Fitting a nanobody to a bacterial helix-turn-helix protein

The surface covered here is a patch of helix and adjoining loops, where greasy side chains mingle with charged and polar ones. It belongs to an HTH araC/xylS-type domain-containing protein from Pseudomonas syringae group genomosp. 3, and the binder is a nanobody. All structures and changes in binding come from computation, not experiment.

Target sequence: MTRDGYRDKGIVRAIEWLKLHYDEPLHVAQLAQLSGMASSTLHHNFRKLTGTSPVQYQKSLRLQAARSLMLTERVDVNTAALRVGYESVAQFGREYARRFGAPPSRDIRYARETGGRRD

Starting nanobody: EVQLVESGGGLVQPGGSLRLSCAASDYTFSLAIMGWYRQAPGKGREFVAAIRNNGAAIYADSVKGRFTISRDNSKNTVYLQMNSLRAEDTAVYYCAAIGPGESPYAYWGQGTQVTVSS

Co-folded model of the target and the binder:
């Protein structure tokens, strides 16, 4: 197995794990073990393949899932934040606004008025 | 099917304490979130606190430092320890739970009255 092929398989496993477990606290050592890498090597290779860090990747998954819950499932902001793994609604709101350009309630209202499109 | 039964409400003086309990008929840990909402007369239902099955909890700003939410997953029971109660905490307190998945569906109890009055 080539070095690149082995590295790519390890990062794919890490991504798949994150997609299933984004709502749990991220333990970099556990993710590194799953990927077959040391923690520093995981961070480097994860960024090389995905363009971002494992922590930022998880944050993106959390925020996207929370938006889906609020928009399509009508879940309130507090429940959505907790559901995706935030322990602070204030932090959730700030990170959400940074990612989507508006606070949760404003973003959801706008998305519903425009038929849900946000490309 | 999940049925939620609240208990522990009552009349208490300002500064006093109450402990609310809510037991779910379904004993599985698949109840991802359990929590408490309250509704004062003439007002909308407001969030108080919620807790995930892994113990992570969030609180409304108005109750932080005074209320503590906890859960016993083996009994599908959530608790709300309410300390330093104030008149503005007077409300019907509703237990709520969210099942597995990404559903807006919530199981709701019938509520228990908490009255803070001298």
């Amino acid at each position: 197995m080539t070095r690149d092929g082995y590295r790519d398989k390890g990062i794919v496993r890490a991504i798949e794990w994150l997609k299933l477990h984004y709502d749990e606290p991220l333990h970099v050592a556990q993710l590194a073990q799953l990927s077959g890498m040391a923690s520093s090597t995981l961070h480097h290779n994860f960024r090389k393949l995905t363009g971002t860090s494992p922590v930022q990747y998880q944050k993106s998954l959390r925020l996207q899932a929370a938006r889906s819950l609020m928009l399509t499932e009508r879940v309130d902001v507090n429940t959505a934040a907790l559901r995706v793994g935030y322990e602070s609604v204030a932090q959730f709101g700030r990170e959400y606004a940074r990612r989507f350009g508006a606070p949760p309630s404003r973003d959801i209202r706008y998305a519903r008025e425009t038929g849900g499109r946000r490309d | 099917e999940v049925q939620l039964v609240e208990s522990g409400g009552g009349l208490v003086q300002p500064g006093g304490s109450l402990r609310l309990s809510c037991a779910a008929s379904d004993y599985t840990f698949s109840l991802a979130i359990m929590g408490w909402y309250r509704q004062a007369p003439g007002k909308g239902r407001e969030f108080v606190a919620a807790i995930r099955n892994n113990g992570a909890a969030i609180y409304a700003d108005s109750v932080k430092g005074r209320f503590t939410i906890s859960r016993d997953n083996s009994k599908n029971t959530v608790y709300l320890q309410m300390n330093s109660l104030r008149a503005e905490d007077t409300a019907v307190y509703y237990c709520a739970a969210i099942g597995p998945g990404e559903s807006p569906y919530a199981y709701w109890g019938q509520g228990t009255q908490v009255t803070v009055s001298s």

Residues are numbered sequentially along each chain, not by an antibody scheme. Each variant is compared with the parent, the best design so far. The starting nanobody has no reliably modelled position on the target.

Ile51Leu/Ala56Glu, in the binder's CDR2 loop, is predicted to impair binding. It reshapes a greasy side chain and adds a negative charge, but with neither design firmly placed, contacts cannot say which matters.

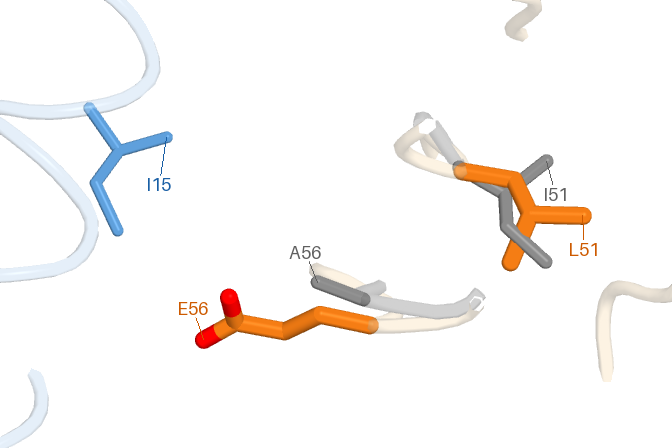
Ile51Leu/Ala56Glu with target Ile15, the old binder laid onto the new pose, showing old side chains in gray, new ones in orange and target residues in blue. In every panel, a dashed line is a polar contact in that particular model; some don't hold up in repeat predictions, and the text doesn't count them.

Arg52Tyr/Ile58Thr, also in CDR2, is disfavored by the calculation. A positive charge and some hydrophobic surface go together, and the pose remains uncertain.

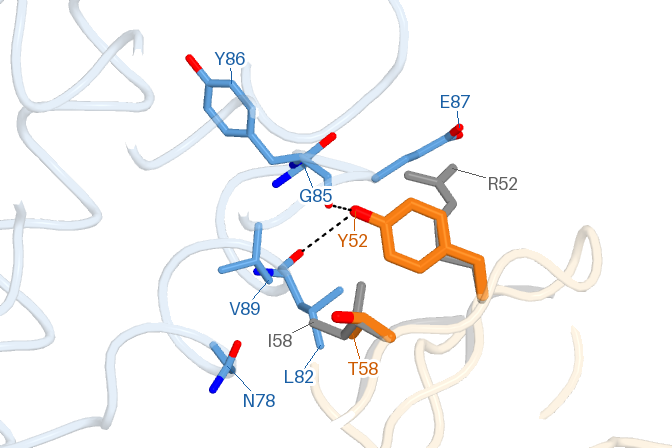
Arg52Tyr/Ile58Thr with target Asn78, Leu82, Glu87 and Val89, the old binder superposed on the new pose.

In CDR3, Pro100Tyr is predicted to be deleterious. Removing proline may loosen the loop, though no dependable contacts support that guess.

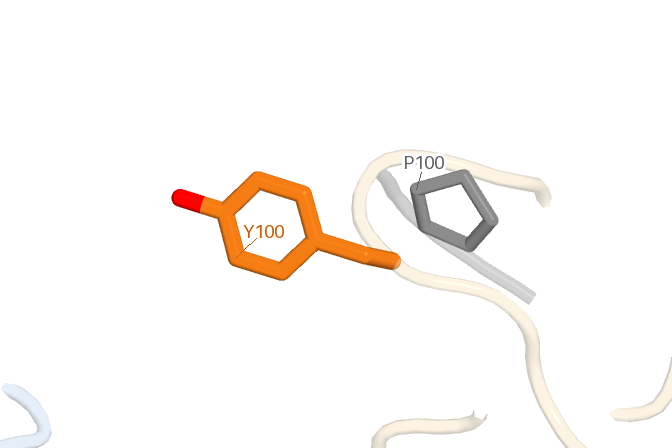
Pro100Tyr, with no target residue close enough to draw.

With Arg52Phe/Pro104Tyr, the modelled interface deteriorates. Aromatic rings in CDR2 and CDR3 leave the binder as unsettled as before.

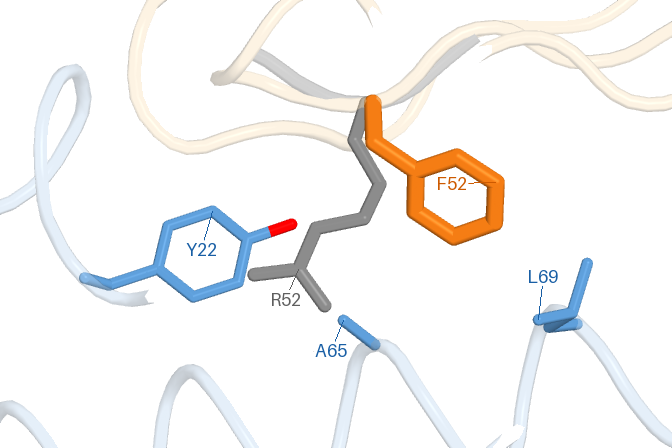
Arg52Phe with target Tyr22, Ala65 and Leu69, the old binder laid onto the new pose.

Ser103Lys is predicted to be neutral. The added positive charge in CDR3 finds no reliable partner.

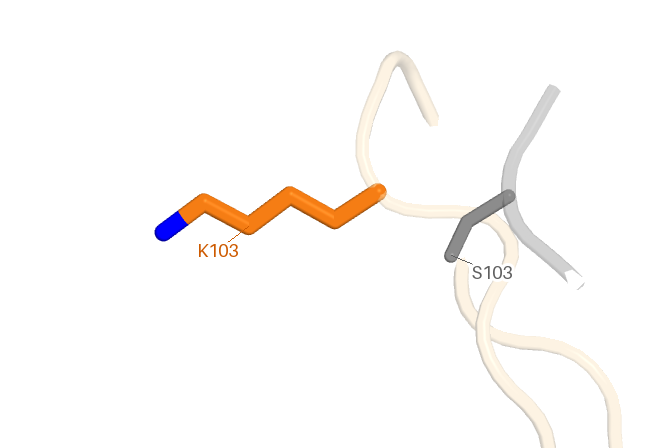
Ser103Lys, the old binder superposed on the new pose, with no target residue in range.

Arg52Ala is expected to reduce affinity. This replacement comes alone, suggesting that arginine offers something a methyl group cannot, although the uncertain pose hides what.

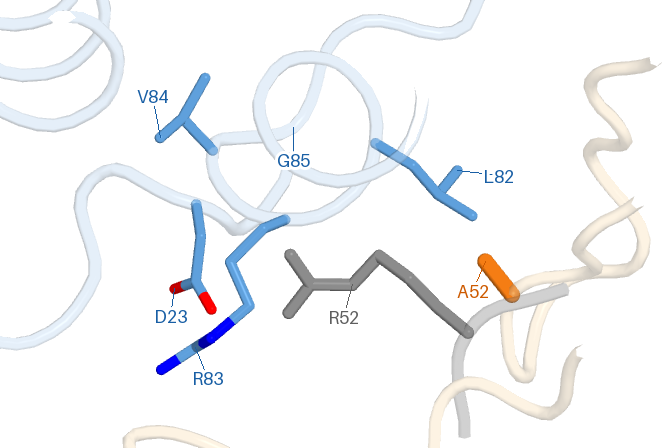
Arg52Ala with target Asp23 and Leu82 through Gly85.

The calculation disfavors Ala50Met/Gly101Tyr. Both add bulk, in CDR2 and CDR3 respectively, but there are no trustworthy contacts to explain the result.

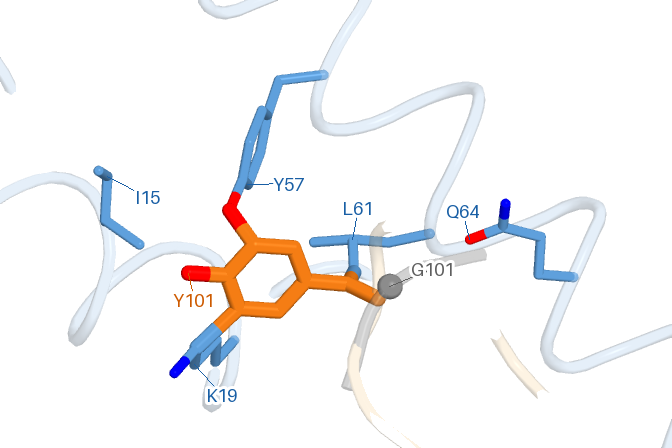
Gly101Tyr with target Ile15, Lys19, Tyr57, Leu61 and Gln64, the old binder laid onto the new pose.

Arg52Val is predicted to impair binding, again without a settled pose. Every variant lacking this arginine has fared worse, which hints that its charge or hydrogen bonding is useful.

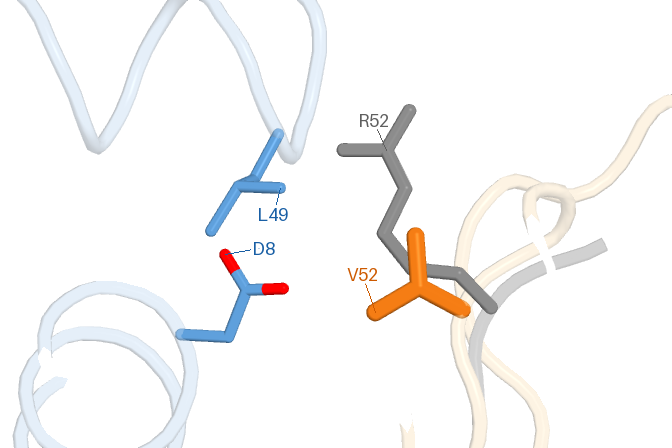
Arg52Val with target Asp8 and Leu49, the old binder superposed on the new pose.

Ala56Leu/Ile58Met leaves predicted binding about the same. These hydrophobic CDR2 replacements are tolerated together but do not anchor the binder.

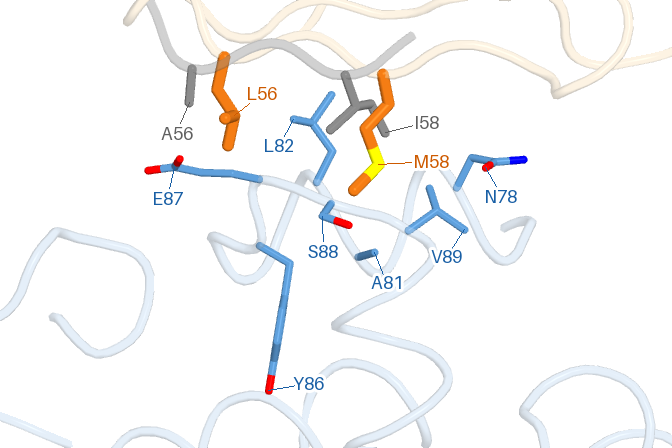
Ala56Leu/Ile58Met with target Asn78, Ala81, Leu82 and Tyr86 through Val89.

Ala57His, in CDR2, is predicted to improve binding, and it becomes the parent. The nanobody now has a credible pose, in which His57 brushes the target's Leu82 and Glu87. Such light contact hardly explains the gain, so the histidine may act by shaping its loop. Next door, binder Ile58 rests against target Ala81, Leu82, Glu87 and Val89.

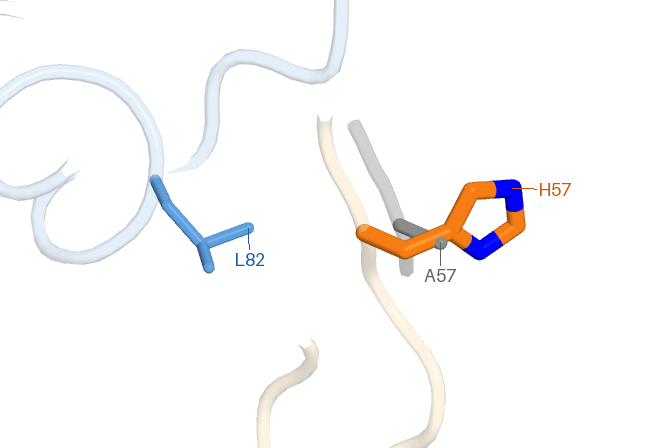
Ala57His beside target Leu82.

Ile58Lys/Pro104Asn is disfavored by the calculation, and the pose becomes uncertain again. The parent's Ile58 occupies a mostly greasy spot, while its Pro104 only grazes target Glu73 and Val75. Placing a charge among hydrophobic side chains is a plausible cost, but the pair does not separate the two effects.

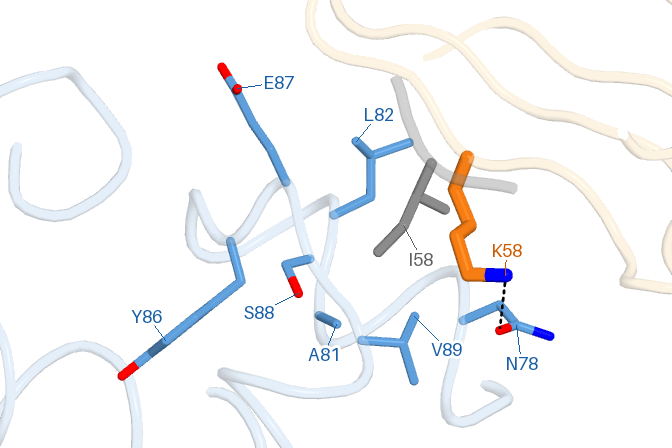
Ile58Lys with target Asn78, Ala81, Leu82 and Tyr86 through Val89.

With Ala50Phe, the modelled interface deteriorates sharply. The small alanine just reaches target Leu82, and with phenylalanine there is no firm pose. There is probably too little room for a ring, a reading consistent with the earlier variant carrying methionine here.

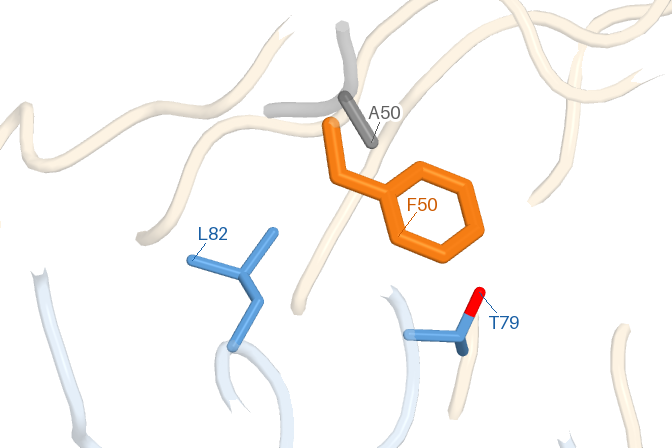
Ala50Phe with target Thr79 and Leu82.

His57Asn/Ser103Glu is expected to reduce affinity. In the parent, His57 lightly touches target Leu82 and Glu87, and Ser103 hydrogen bonds to target Glu73; the variant cannot be placed reliably. Glutamate at 103 could repel Glu73, but losing the histidine may matter as much.

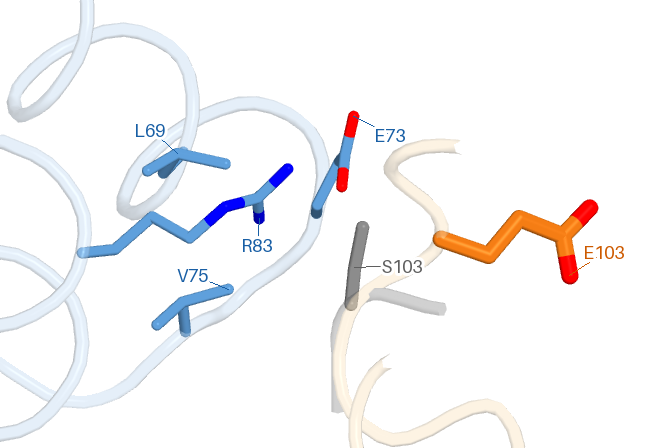
Ser103Glu with target Leu69, Glu73, Val75 and Arg83.

Ala56Met/Ile98Leu is strongly favored by the calculation, and both replacements are carried forward. Alanine at 56 lay against target Glu87, whereas the longer, flexible methionine also covers Gly85. In CDR3, residue 98 trades a glancing contact with target Thr79 for one with Arg83. Meanwhile binder Arg52 moves its hydrogen bond from the backbone of target Arg83 to that of Asp23. Broader packing and a small shift in seating may account for the gain, but neither replacement can take sole credit.

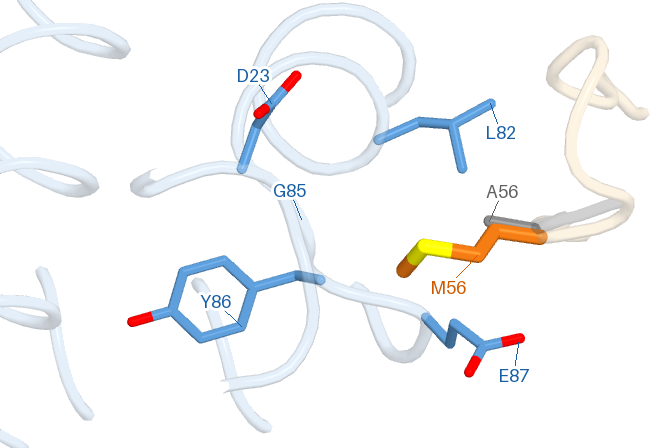
Ala56Met with target Asp23, Leu82, Gly85, Tyr86 and Glu87.

Pro104Asn alone is predicted to be beneficial, and it joins the parent. Proline barely reached target Glu73 and Val75. Asparagine hydrogen bonds to the backbone of Glu73 and Arg74 and nestles against Val75, while the backbone of binder Ser103 gains a hydrogen bond to target Arg83. An amide suits the exposed backbone of a loop, to which proline can donate nothing. This also points to Lys58 as the liability in the earlier pair, although that parent was different.

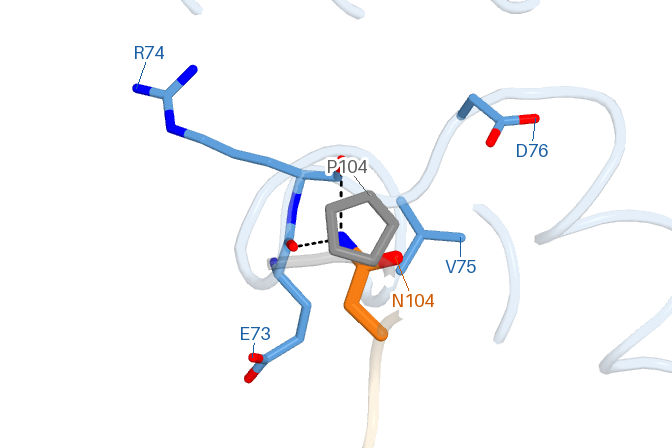
Pro104Asn with target Glu73, Arg74, Val75 and Asp76.

Leu98Arg is predicted to impair binding severely. Leucine sat lightly beside target Arg83, and arginine brings a second positive charge close to it. Binder Asn104 also loses its hydrogen bond to the Glu73 backbone, so repulsion may be disturbing more of CDR3.

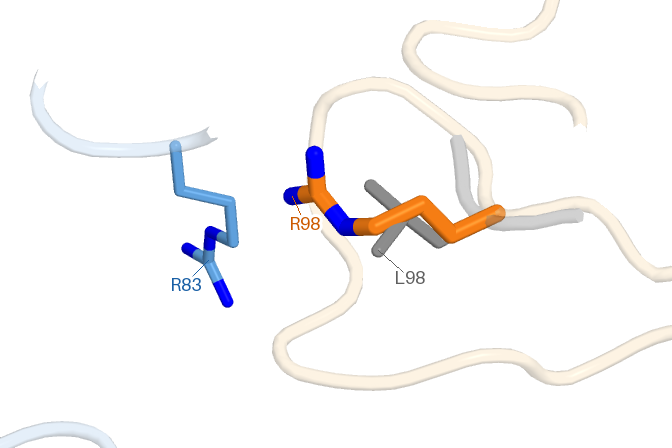
Leu98Arg beside target Arg83.

Ala106Ser is predicted to be neutral, and the parent stays. Neither side chain at this CDR3 position makes lasting contact with the target. The hydrogen bond from binder Asn104 to the Arg74 backbone disappears, at no evident cost.

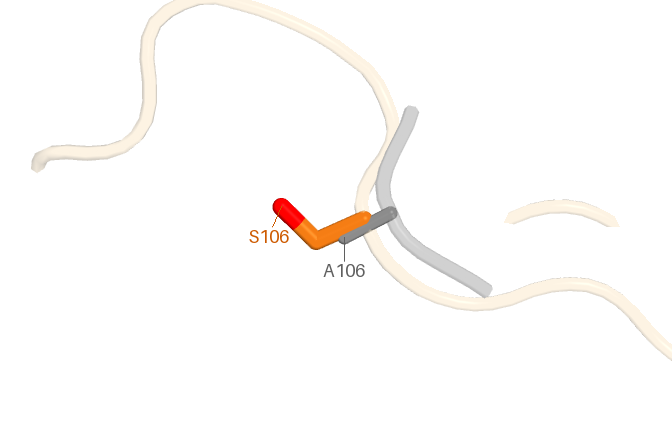
Ala106Ser, with no target residue near enough to show.

The best design overall carries Ala56Met/Ala57His/Ile98Leu/Pro104Asn. It has a confidently modelled interface and is predicted to bind far better than the starting nanobody.

Final nanobody: EVQLVESGGGLVQPGGSLRLSCAASDYTFSLAIMGWYRQAPGKGREFVAAIRNNGMHIYADSVKGRFTISRDNSKNTVYLQMNSLRAEDTAVYYCAALGPGESNYAYWGQGTQVTVSS

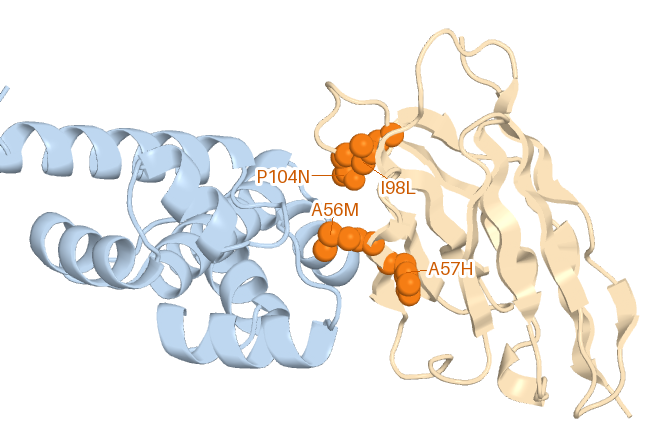
The whole final complex, with the target in pale blue, the binder in pale orange and the side chains that differ from the start as orange spheres.

For this target, the predictions favor hydrophobic packing around Leu82 with polar contacts alongside. Binder Ile58 covers target Leu82 and Glu87 through Val89, Met56 lies over Gly85 and Glu87, and Ile33 in CDR1 meets Leu82 and Arg83. Position 52 suits arginine, which forms a salt bridge with target Asp23 and hydrogen bonds to the backbone of Asp23 and Leu82. Histidine is favored at 57 despite its slight contact.

Along the target's stretch from Glu73 to Thr79, the models favor uncharged polar groups. Binder Asn104 engages the loop backbone, Ser103 rests on Glu73, and Tyr105 hydrogen bonds to Thr79. The framework helps too, with Tyr37 bonding to target Asp76 and Thr79, and Phe47 leaning on Asn78. Of these, Ile33, Tyr37, Phe47 and Tyr105 were never varied, so their roles rest on the model alone.

The predictions argue against bulk at binder position 50, against removing Arg52, and against a positive charge at 98, where neutral leucine is accepted beside target Arg83. Lysine at 58 and glutamate at 103 also look unfavorable, though each was tried only as part of a pair.